The target was mitochondrial zinc maintenance protein 1 from Pucciniales.

Target sequence: MTRSGILRHQAVKVYKQLIRLSDHYPDPSYNLAGKTRECFRSTMSRLEGIQDGTLREEELAKSISKAIFIRKEVEALIFLSRYRELKRRYGDTRHSPN

Starting nanobody (VHH), numbered sequentially along the chain: QVQLQESGGGLVQAGGSLRLSCAASGNISSISYMGWYRQAPGKEREFVAGIQFGLTRYADSVKGRFTISRDNAKNTVYLQMNSLKPEDTAVYYCAARRGIFDPYYWGQGTQVTVSS

Here is the predicted structure of the unmutated complex.
């Protein structure tokens, strides 16, 4: 597998992870899945327009890093939203100090 | 386009309080995040407080002293700043964005000066 092929596989993996997370995103009207697919297609199209292979690989790697950052933010938002919902439903069982 | 307008800055003695406001206007539908950042002279802009989906987050340096709140009906976010210190002196910027894939919009900033 070429270096470019490895990077492309990593990109697909991260974007698929984001799509799976979208079912739990706190704002369903935002359409995270649709925006993720559009972002992926737009990114791949932009990268295909880069003729310098070294620059293209560098830009692909930057795109992967941004997608990983977004995935981590989405995971945090989902976690916090679930925590707030669980605390609201079952908040009488605190373990906090006084 | 989204326009952000900060207000409420000024000069205050250490230990005092200020309340900053940031009103959003323009195409403001679907703004999920609003927050406050600050920049002191010669320093990088730093996060102060944010609110998203009713969840609040604070920088460690301001926890317990600052409170962020949002009035969705007025599309306005507030920063209540209590127990102010000279170290809080900075230009405070309001920020907003629609969602995780969208860019930030920034206000012009409001000066907060805390004297000893």
């Amino acid at each position: 597998m070429t270096r470019s092929g490895i990077l492309r596989h990593q990109a697909v993996k991260v974007y698929k992870q984001l799509i799976r997370l979208s079912d739990h995103y706190p704002d369903p009207s935002y359409n995270l899945a649709g925006k993720t697919r559009e972002c992926f297609r737009s990114t791949m199209s932009r990268l295909e327009g880069i003729q310098d292979g070294t620059l293209r690989e560098e830009e692909l790697a930057k795109s992967i890093s941004k997608a990983i950052f977004i995935r981590k933010e989405v995971e945090a938002l989902i976690f916090l939203s679930r925590y707030r919902e669980l605390k609201r439903r079952y908040g009488d069982t605190r373990h906090s100090p006084n | 386009q989204v326009q952000l307008q900060e207000s409420g800055g000024g000069l205050v003695q250490a230990g005092g309080s200020l309340r900053l406001s940031c009103a959003a206007s323009g195409n403001i539908s679907s703004i999920s995040y609003m927050g406050w950042y600050r920049q002191a002279p010669g320093k990088e802009r730093e996060f102060v407080a944010g609110i998203q989906f009713g969840l609040t987050r604070y920088a460690d340096s301001v926890k317990g002293r600052f409170t962020i709140s949002r009035d969705n009906a007025k599309n306005t976010v507030y920063l209540q700043m209590n127990s102010l210190k000279p170290e809080d002196t900075a230009v405070y910027y309001c920020a907003a964005r629609r969602g995780i894939f969208d860019p930030y919009y920034w206000g012009q900033g409001t000066q907060v000066t805390v004297s000893s």

All structures and binding effects described here were computed, and none was measured.

Trial 1 made G99F in the binder's CDR3. The starting sequence, which served as the working design, could not be placed reliably on the target, so Gly99 had no known partners. The modeling suggested that G99F loosened binding. The variant could not be placed either, leaving no contacts to explain the result, and the mutation was dropped.

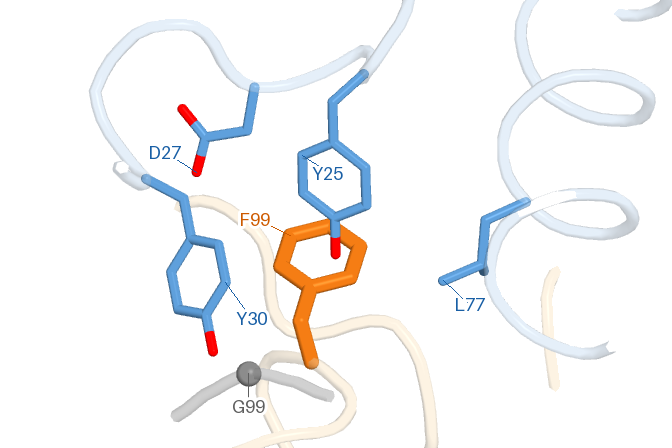
G99F is shown near target Tyr25, Asp27, Tyr30 and Leu77, with the old side chain gray, the new one orange and target residues blue. Only one of the repeated predictions is pictured each time, with dashes for its possible hydrogen bonds; the text goes by what most predictions agree on, which may be fewer bonds.

Trial 2 made F53V+L55W in CDR2, where neither Phe53 nor Leu55 had contacts that could be assigned. Predicted binding suffered. Moving the aromatic bulk from position 53 to 55 produced no dependable binding mode, so the cause was unclear and the working design stayed as it was.

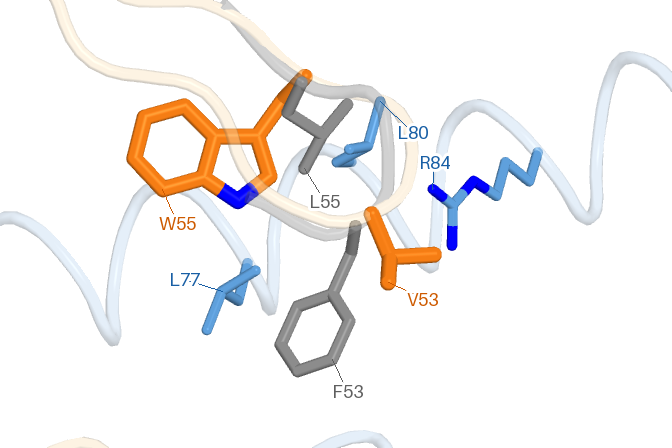
F53V+L55W is shown with target Leu77, Leu80 and Arg84.

Trial 3 made F53G+G54H+L55N, replacing a CDR2 stretch of two hydrophobic residues around a glycine, again without known partners. The change was predicted to hurt binding and was discarded. The loop had become more polar, but with its placement still uncertain, no specific interaction could be blamed.

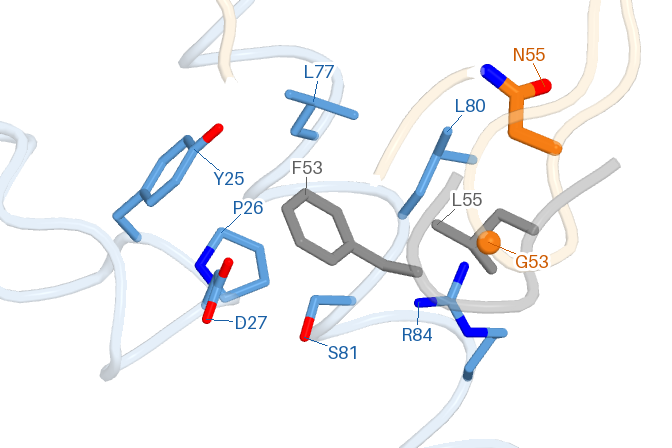
F53G and L55N are shown with target Tyr25, Pro26, Asp27, Leu77, Leu80 and Arg84.

Trial 4 made R57H+I100F, exchanging a positive charge in CDR2 and a branched aliphatic side chain in CDR3 for rings. Neither old residue had established contacts. The calculation suggested looser binding than in the working design. No credible complex emerged to show why, and the pair was set aside.

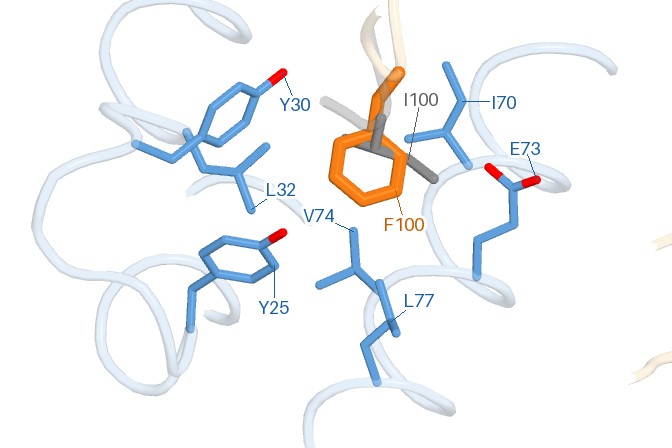
I100F is shown with target Tyr25, Tyr30, Ile70, Glu73 and Val74.

Trial 5 made L55I+I100V, shifting a branch point in CDR2 and removing one carbon in CDR3, at residues whose partners were still unknown. Predicted binding improved greatly, and this became the working design. The nanobody now had a defined position: its Ile55 lay against target Leu80 and Arg84, and its Val100 against Ile70, Glu73 and Val74, all along one helical stretch. Compact hydrophobic side chains plausibly fitted those nonpolar residues and the carbon stems of the charged ones. Because the mutations came together, neither could be credited alone.

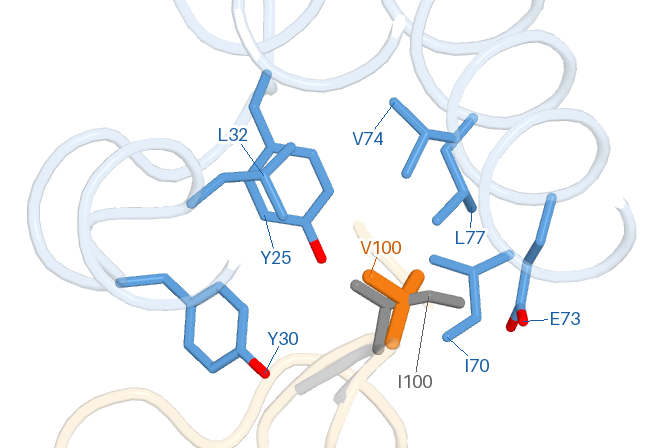
I100V is shown with target Ile70, Glu73, Val74 and Leu77.

Trial 6 made S30T+R98S+V100Y. The binder's Ser30, in CDR1, had no lasting contact, its Arg98 grazed target Tyr30, and its Val100 rested on target Ile70, Glu73 and Val74. The change was predicted to hurt binding severely and was rejected. The variant no longer docked convincingly. Tyrosine may have been too large or polar for the valine's site, although the other two mutations could also have contributed.

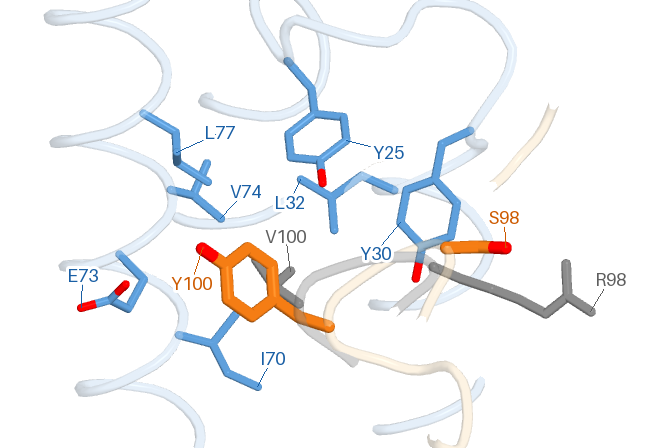
V100Y and R98S are shown with target Tyr25, Tyr30, Ile70, Glu73 and Val74.

Trial 7 made R97L in CDR3, where the binder's Arg97 formed a salt bridge with target Glu73. The modeling suggested that R97L loosened binding sharply, so Arg97 stayed. The complex lost its defined arrangement. Leucine could neither pair with a carboxylate nor reach as far as arginine, so loss of the salt bridge was the likely cause.

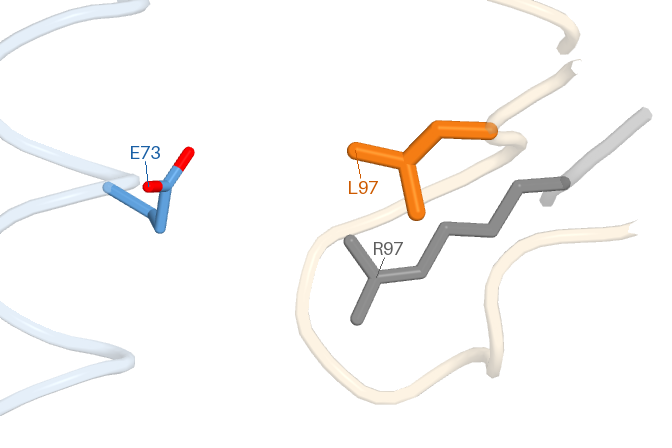
R97L is shown with target Glu73.

Trial 8 made F53L+V100L. The binder's Phe53 covered the target loop at Tyr25, Pro26 and Asp27 and also reached Leu77, while Val100 sat on target Ile70, Glu73 and Val74. Predicted binding was essentially unaffected, and the pair was not adopted. Leu53 kept the loop contacts but gave up Leu77, and the longer Leu100 added target Tyr25 and Tyr30 to the valine's partners. Elsewhere, the binder's Ile55 traded Arg84 for Leu77 and its Thr56 gained hydrogen bonding to target Asn98, while its Asp102 and Phe101 backbone lost their hydrogen bonds to Tyr30. Gains and losses apparently balanced.

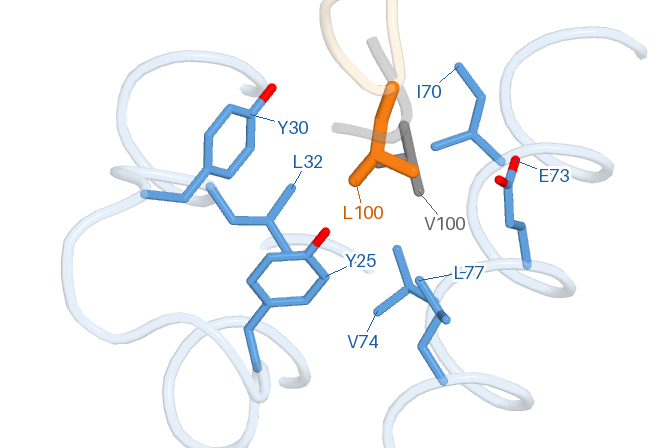
V100L is shown with target Tyr25, Tyr30, Ile70, Glu73 and Val74.

Trial 9 made R97I, again replacing the binder arginine that paired with target Glu73. The change was predicted to hurt binding badly and was dropped. As with leucine, the model could not settle on a complex. Two differently shaped hydrophobic residues giving the same result strengthened the inference that this position needed arginine's charge and reach.

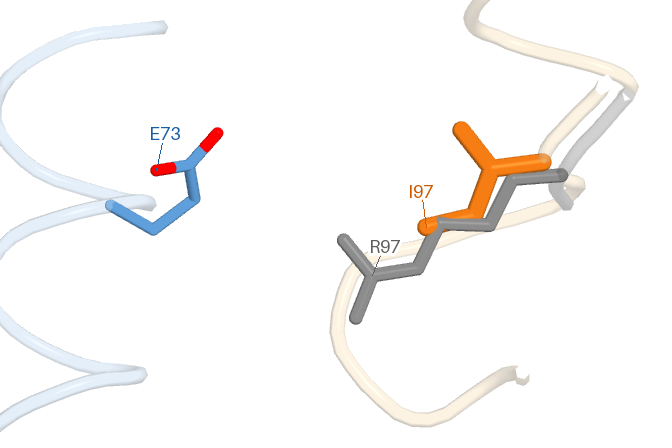
R97I is shown with target Glu73.

Trial 10 made F53R, removing the CDR2 ring that lay on target Tyr25, Pro26, Asp27 and Leu77. The calculation suggested far looser binding, and Phe53 was retained. Although Asp27 offered a possible opposite charge, the variant had no reliable placement. The site had accepted phenylalanine and, in trial 8, leucine, so it probably needed nonpolar cover for the tyrosine and proline rings more than a partner for the aspartate.

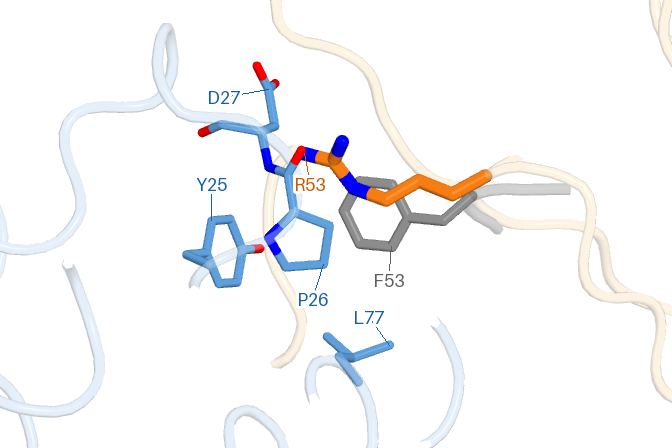
F53R is shown with target Tyr25, Pro26, Asp27 and Leu77.

Trial 11 made G54E in CDR2, where the backbone of the binder's Gly54 hydrogen-bonded to target Arg84. Computed binding was about the same, so the working design kept glycine. Glu54 lay alongside Arg84 and formed a salt bridge with it, but the backbone hydrogen bond disappeared, as did the contact between binder Ile55 and that arginine. The new charge pair seemed only to replace the interactions it displaced.

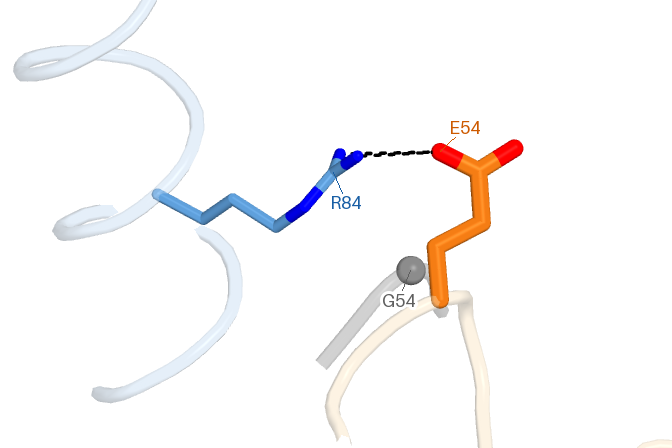
G54E is shown with target Arg84.

Trial 12 made G99R+F101R in CDR3. The binder's Gly99 only brushed target Tyr25 and Tyr30. Its Phe101 nestled among target Leu32, Lys35, Thr36, Cys39 and Ile70, with a backbone hydrogen bond to Tyr30. The change was predicted to hurt binding heavily and was rejected. No well-defined complex remained. Putting a positive charge into a largely nonpolar site beside Lys35 was a plausible cause, but the effect of Arg99 could not be separated from it.

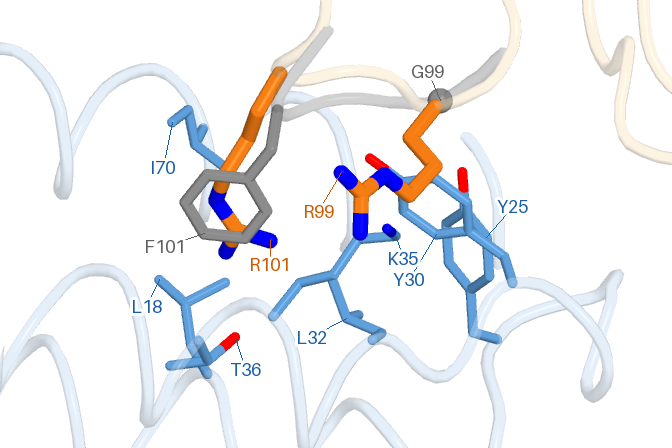
G99R+F101R is shown with target Leu18, Tyr25, Tyr30, Leu32, Lys35, Thr36 and Ile70.

Trial 13 made S30W+F53G. The binder's Ser30 had no persistent partner, whereas its Phe53 spanned target Tyr25, Pro26, Asp27 and Leu77. The modeling suggested that the pair loosened binding greatly, and it was not kept. The binder's position became uncertain. Glycine offered no side chain to cover the target loop and may have made CDR2 more flexible, though the bulky tryptophan in CDR1 could also have interfered.

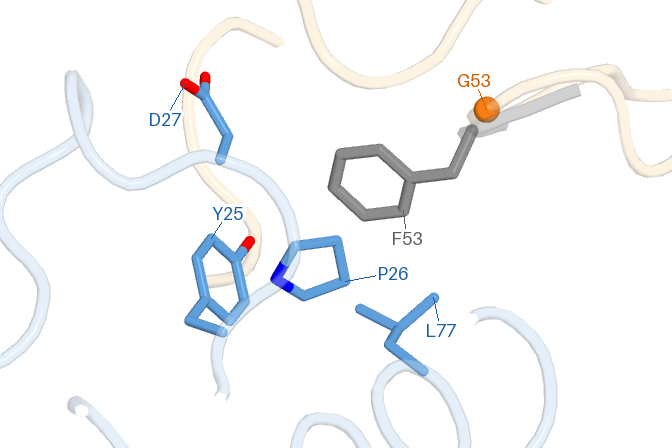
F53G is shown with target Tyr25, Pro26, Asp27 and Leu77.

Trial 14 made Q52W+F53L+G99S. The binder's Gln52 touched target Leu77, its Phe53 covered that leucine and the Tyr25 to Asp27 loop, and its Gly99 skimmed target Tyr25 and Tyr30. Predicted binding suffered severely, so the working design stood. The variant could not be docked with confidence. Since F53L had been tolerated alongside V100L, crowding by Trp52 or the loss of glycine's backbone freedom at 99 seemed likelier causes, but neither was isolated.

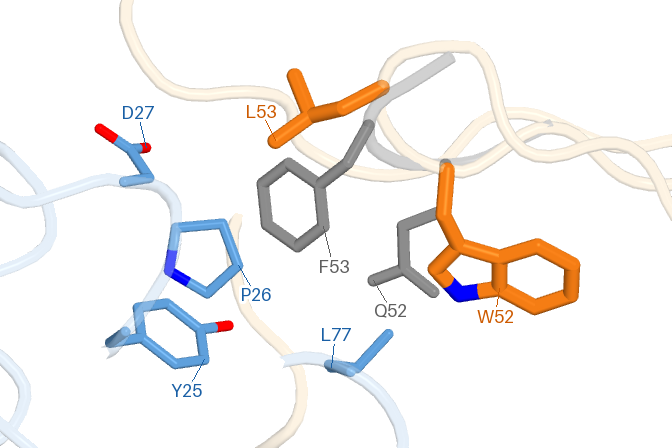
Q52W and F53L are shown with target Tyr25, Pro26, Asp27 and Leu77.

Trial 15 made S30T alone, adding a methyl group to a CDR1 residue with no steady hold on the target. The change was predicted to be neutral for binding and was not carried forward. Thr30 found no regular partner either. This suggested that the large loss in trial 6 had come from R98S, V100Y or both.

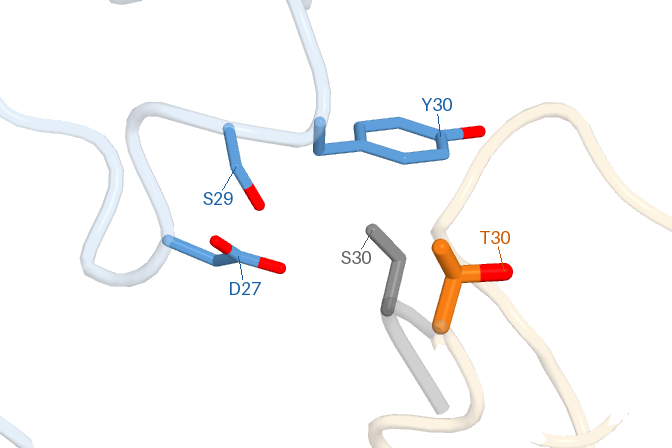
S30T is shown with target Asp27, Ser29 and Tyr30.

Trial 16 made Y33F+F53L+V100L. The binder's Tyr33, in CDR1, had no consistent target contact. Its Phe53 lay on target Tyr25, Pro26, Asp27 and Leu77, and its Val100 on Ile70, Glu73 and Val74. The modeled complex suggested tighter binding, and all three mutations entered the working design.

Phe33 made slight contact with target Glu73. Leu53 held the loop, released Leu77 and formed a backbone hydrogen bond to Arg84, while Leu100 added contact with Tyr25 and a backbone hydrogen bond to Tyr30. As in trial 8, binder Ile55 gained Leu77, Thr56 bonded to Asn98, and Phe101 and Asp102 lost their hold on target Tyr30. This time Ile55 also kept Arg84. The variant differed from that neutral trial only by Y33F, so removing the hydroxyl accounted for the predicted gain in this background. It may have let the loops seat better, since Phe33's own contact explained little.

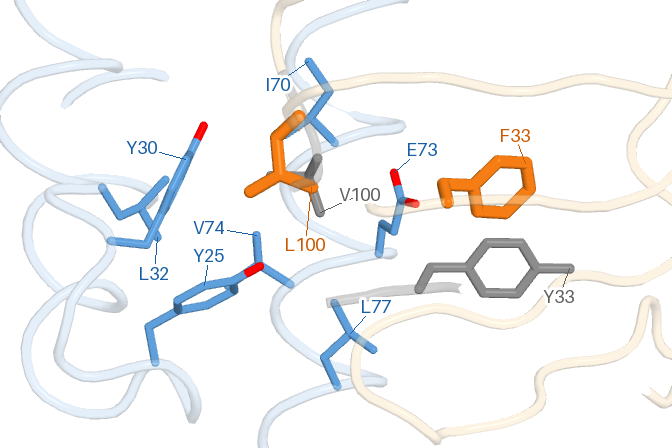
Y33F and V100L are shown with target Tyr25, Tyr30, Ile70, Glu73 and Val74.

Trial 17 made S32G in CDR1, where the binder's Ser32 had no stable contact with the target. Predicted binding improved, and the mutation joined the working design. Gly32 had no steady contact either, so the interface offered no direct explanation. Glycine may have allowed a more favorable backbone shape next to Phe33.

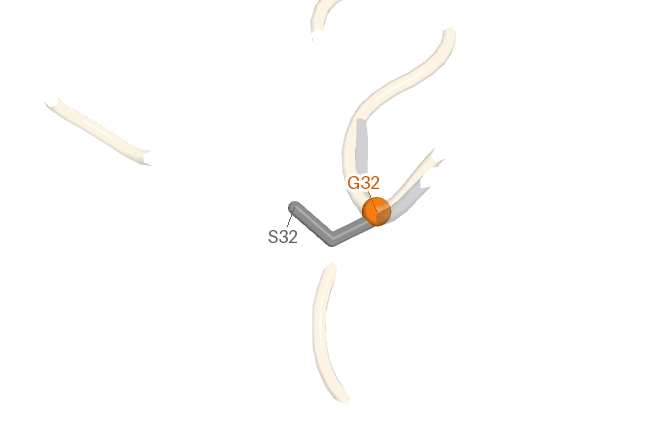
S32G is shown, with no target residue close enough to be drawn.

The best design overall carried S32G+Y33F+F53L+L55I+I100L. It was predicted to bind far better than the starting nanobody, with moderate confidence in the modeled interface.

Final sequence: QVQLQESGGGLVQAGGSLRLSCAASGNISSIGFMGWYRQAPGKEREFVAGIQLGITRYADSVKGRFTISRDNAKNTVYLQMNSLKPEDTAVYYCAARRGLFDPYYWGQGTQVTVSS

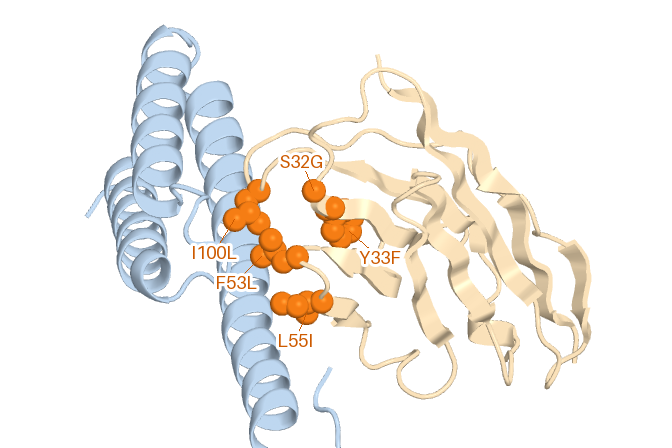
The whole final complex is shown with the target pale blue, the binder pale orange and the side chains that differ from the start as orange spheres.

The predictions favored a binder that gripped this target with hydrophobic residues from CDR2 and CDR3. Position 53 suited leucine or phenylalanine over the target's Tyr25 to Asp27 loop, and position 55 suited isoleucine against Leu77, Leu80, Ser81 and Arg84. Position 100 suited valine or leucine on target Ile70, Glu73 and Val74, with leucine also reaching Tyr25 and Tyr30. The binder's Phe101 filled the site lined by target Leu18, Leu32, Lys35, Thr36, Cys39 and Ile70.

Among polar contacts, the clearest predicted requirement was the binder's Arg97 paired with target Glu73, which its Arg57 also engaged. The binder's backbone at 53 and 54 hydrogen-bonded to target Arg84, and its Gln52 touched Leu77. Binder Thr56, Tyr58 and framework Lys63 met the end of the target chain around Asn98, though their importance went untested. In CDR1, the predictions favored Gly32 and Phe33 despite little direct contact.

The predictions argued most directly against leucine or isoleucine at binder position 97, arginine at 53 and phenylalanine at 99, and showed no benefit from glutamate at 54. Glycine at 53, tryptophan at 52 or 55, aromatic rings at 100 and arginine at 101 appeared only in combinations with poorer predicted binding, which made them suspect without establishing their individual effects.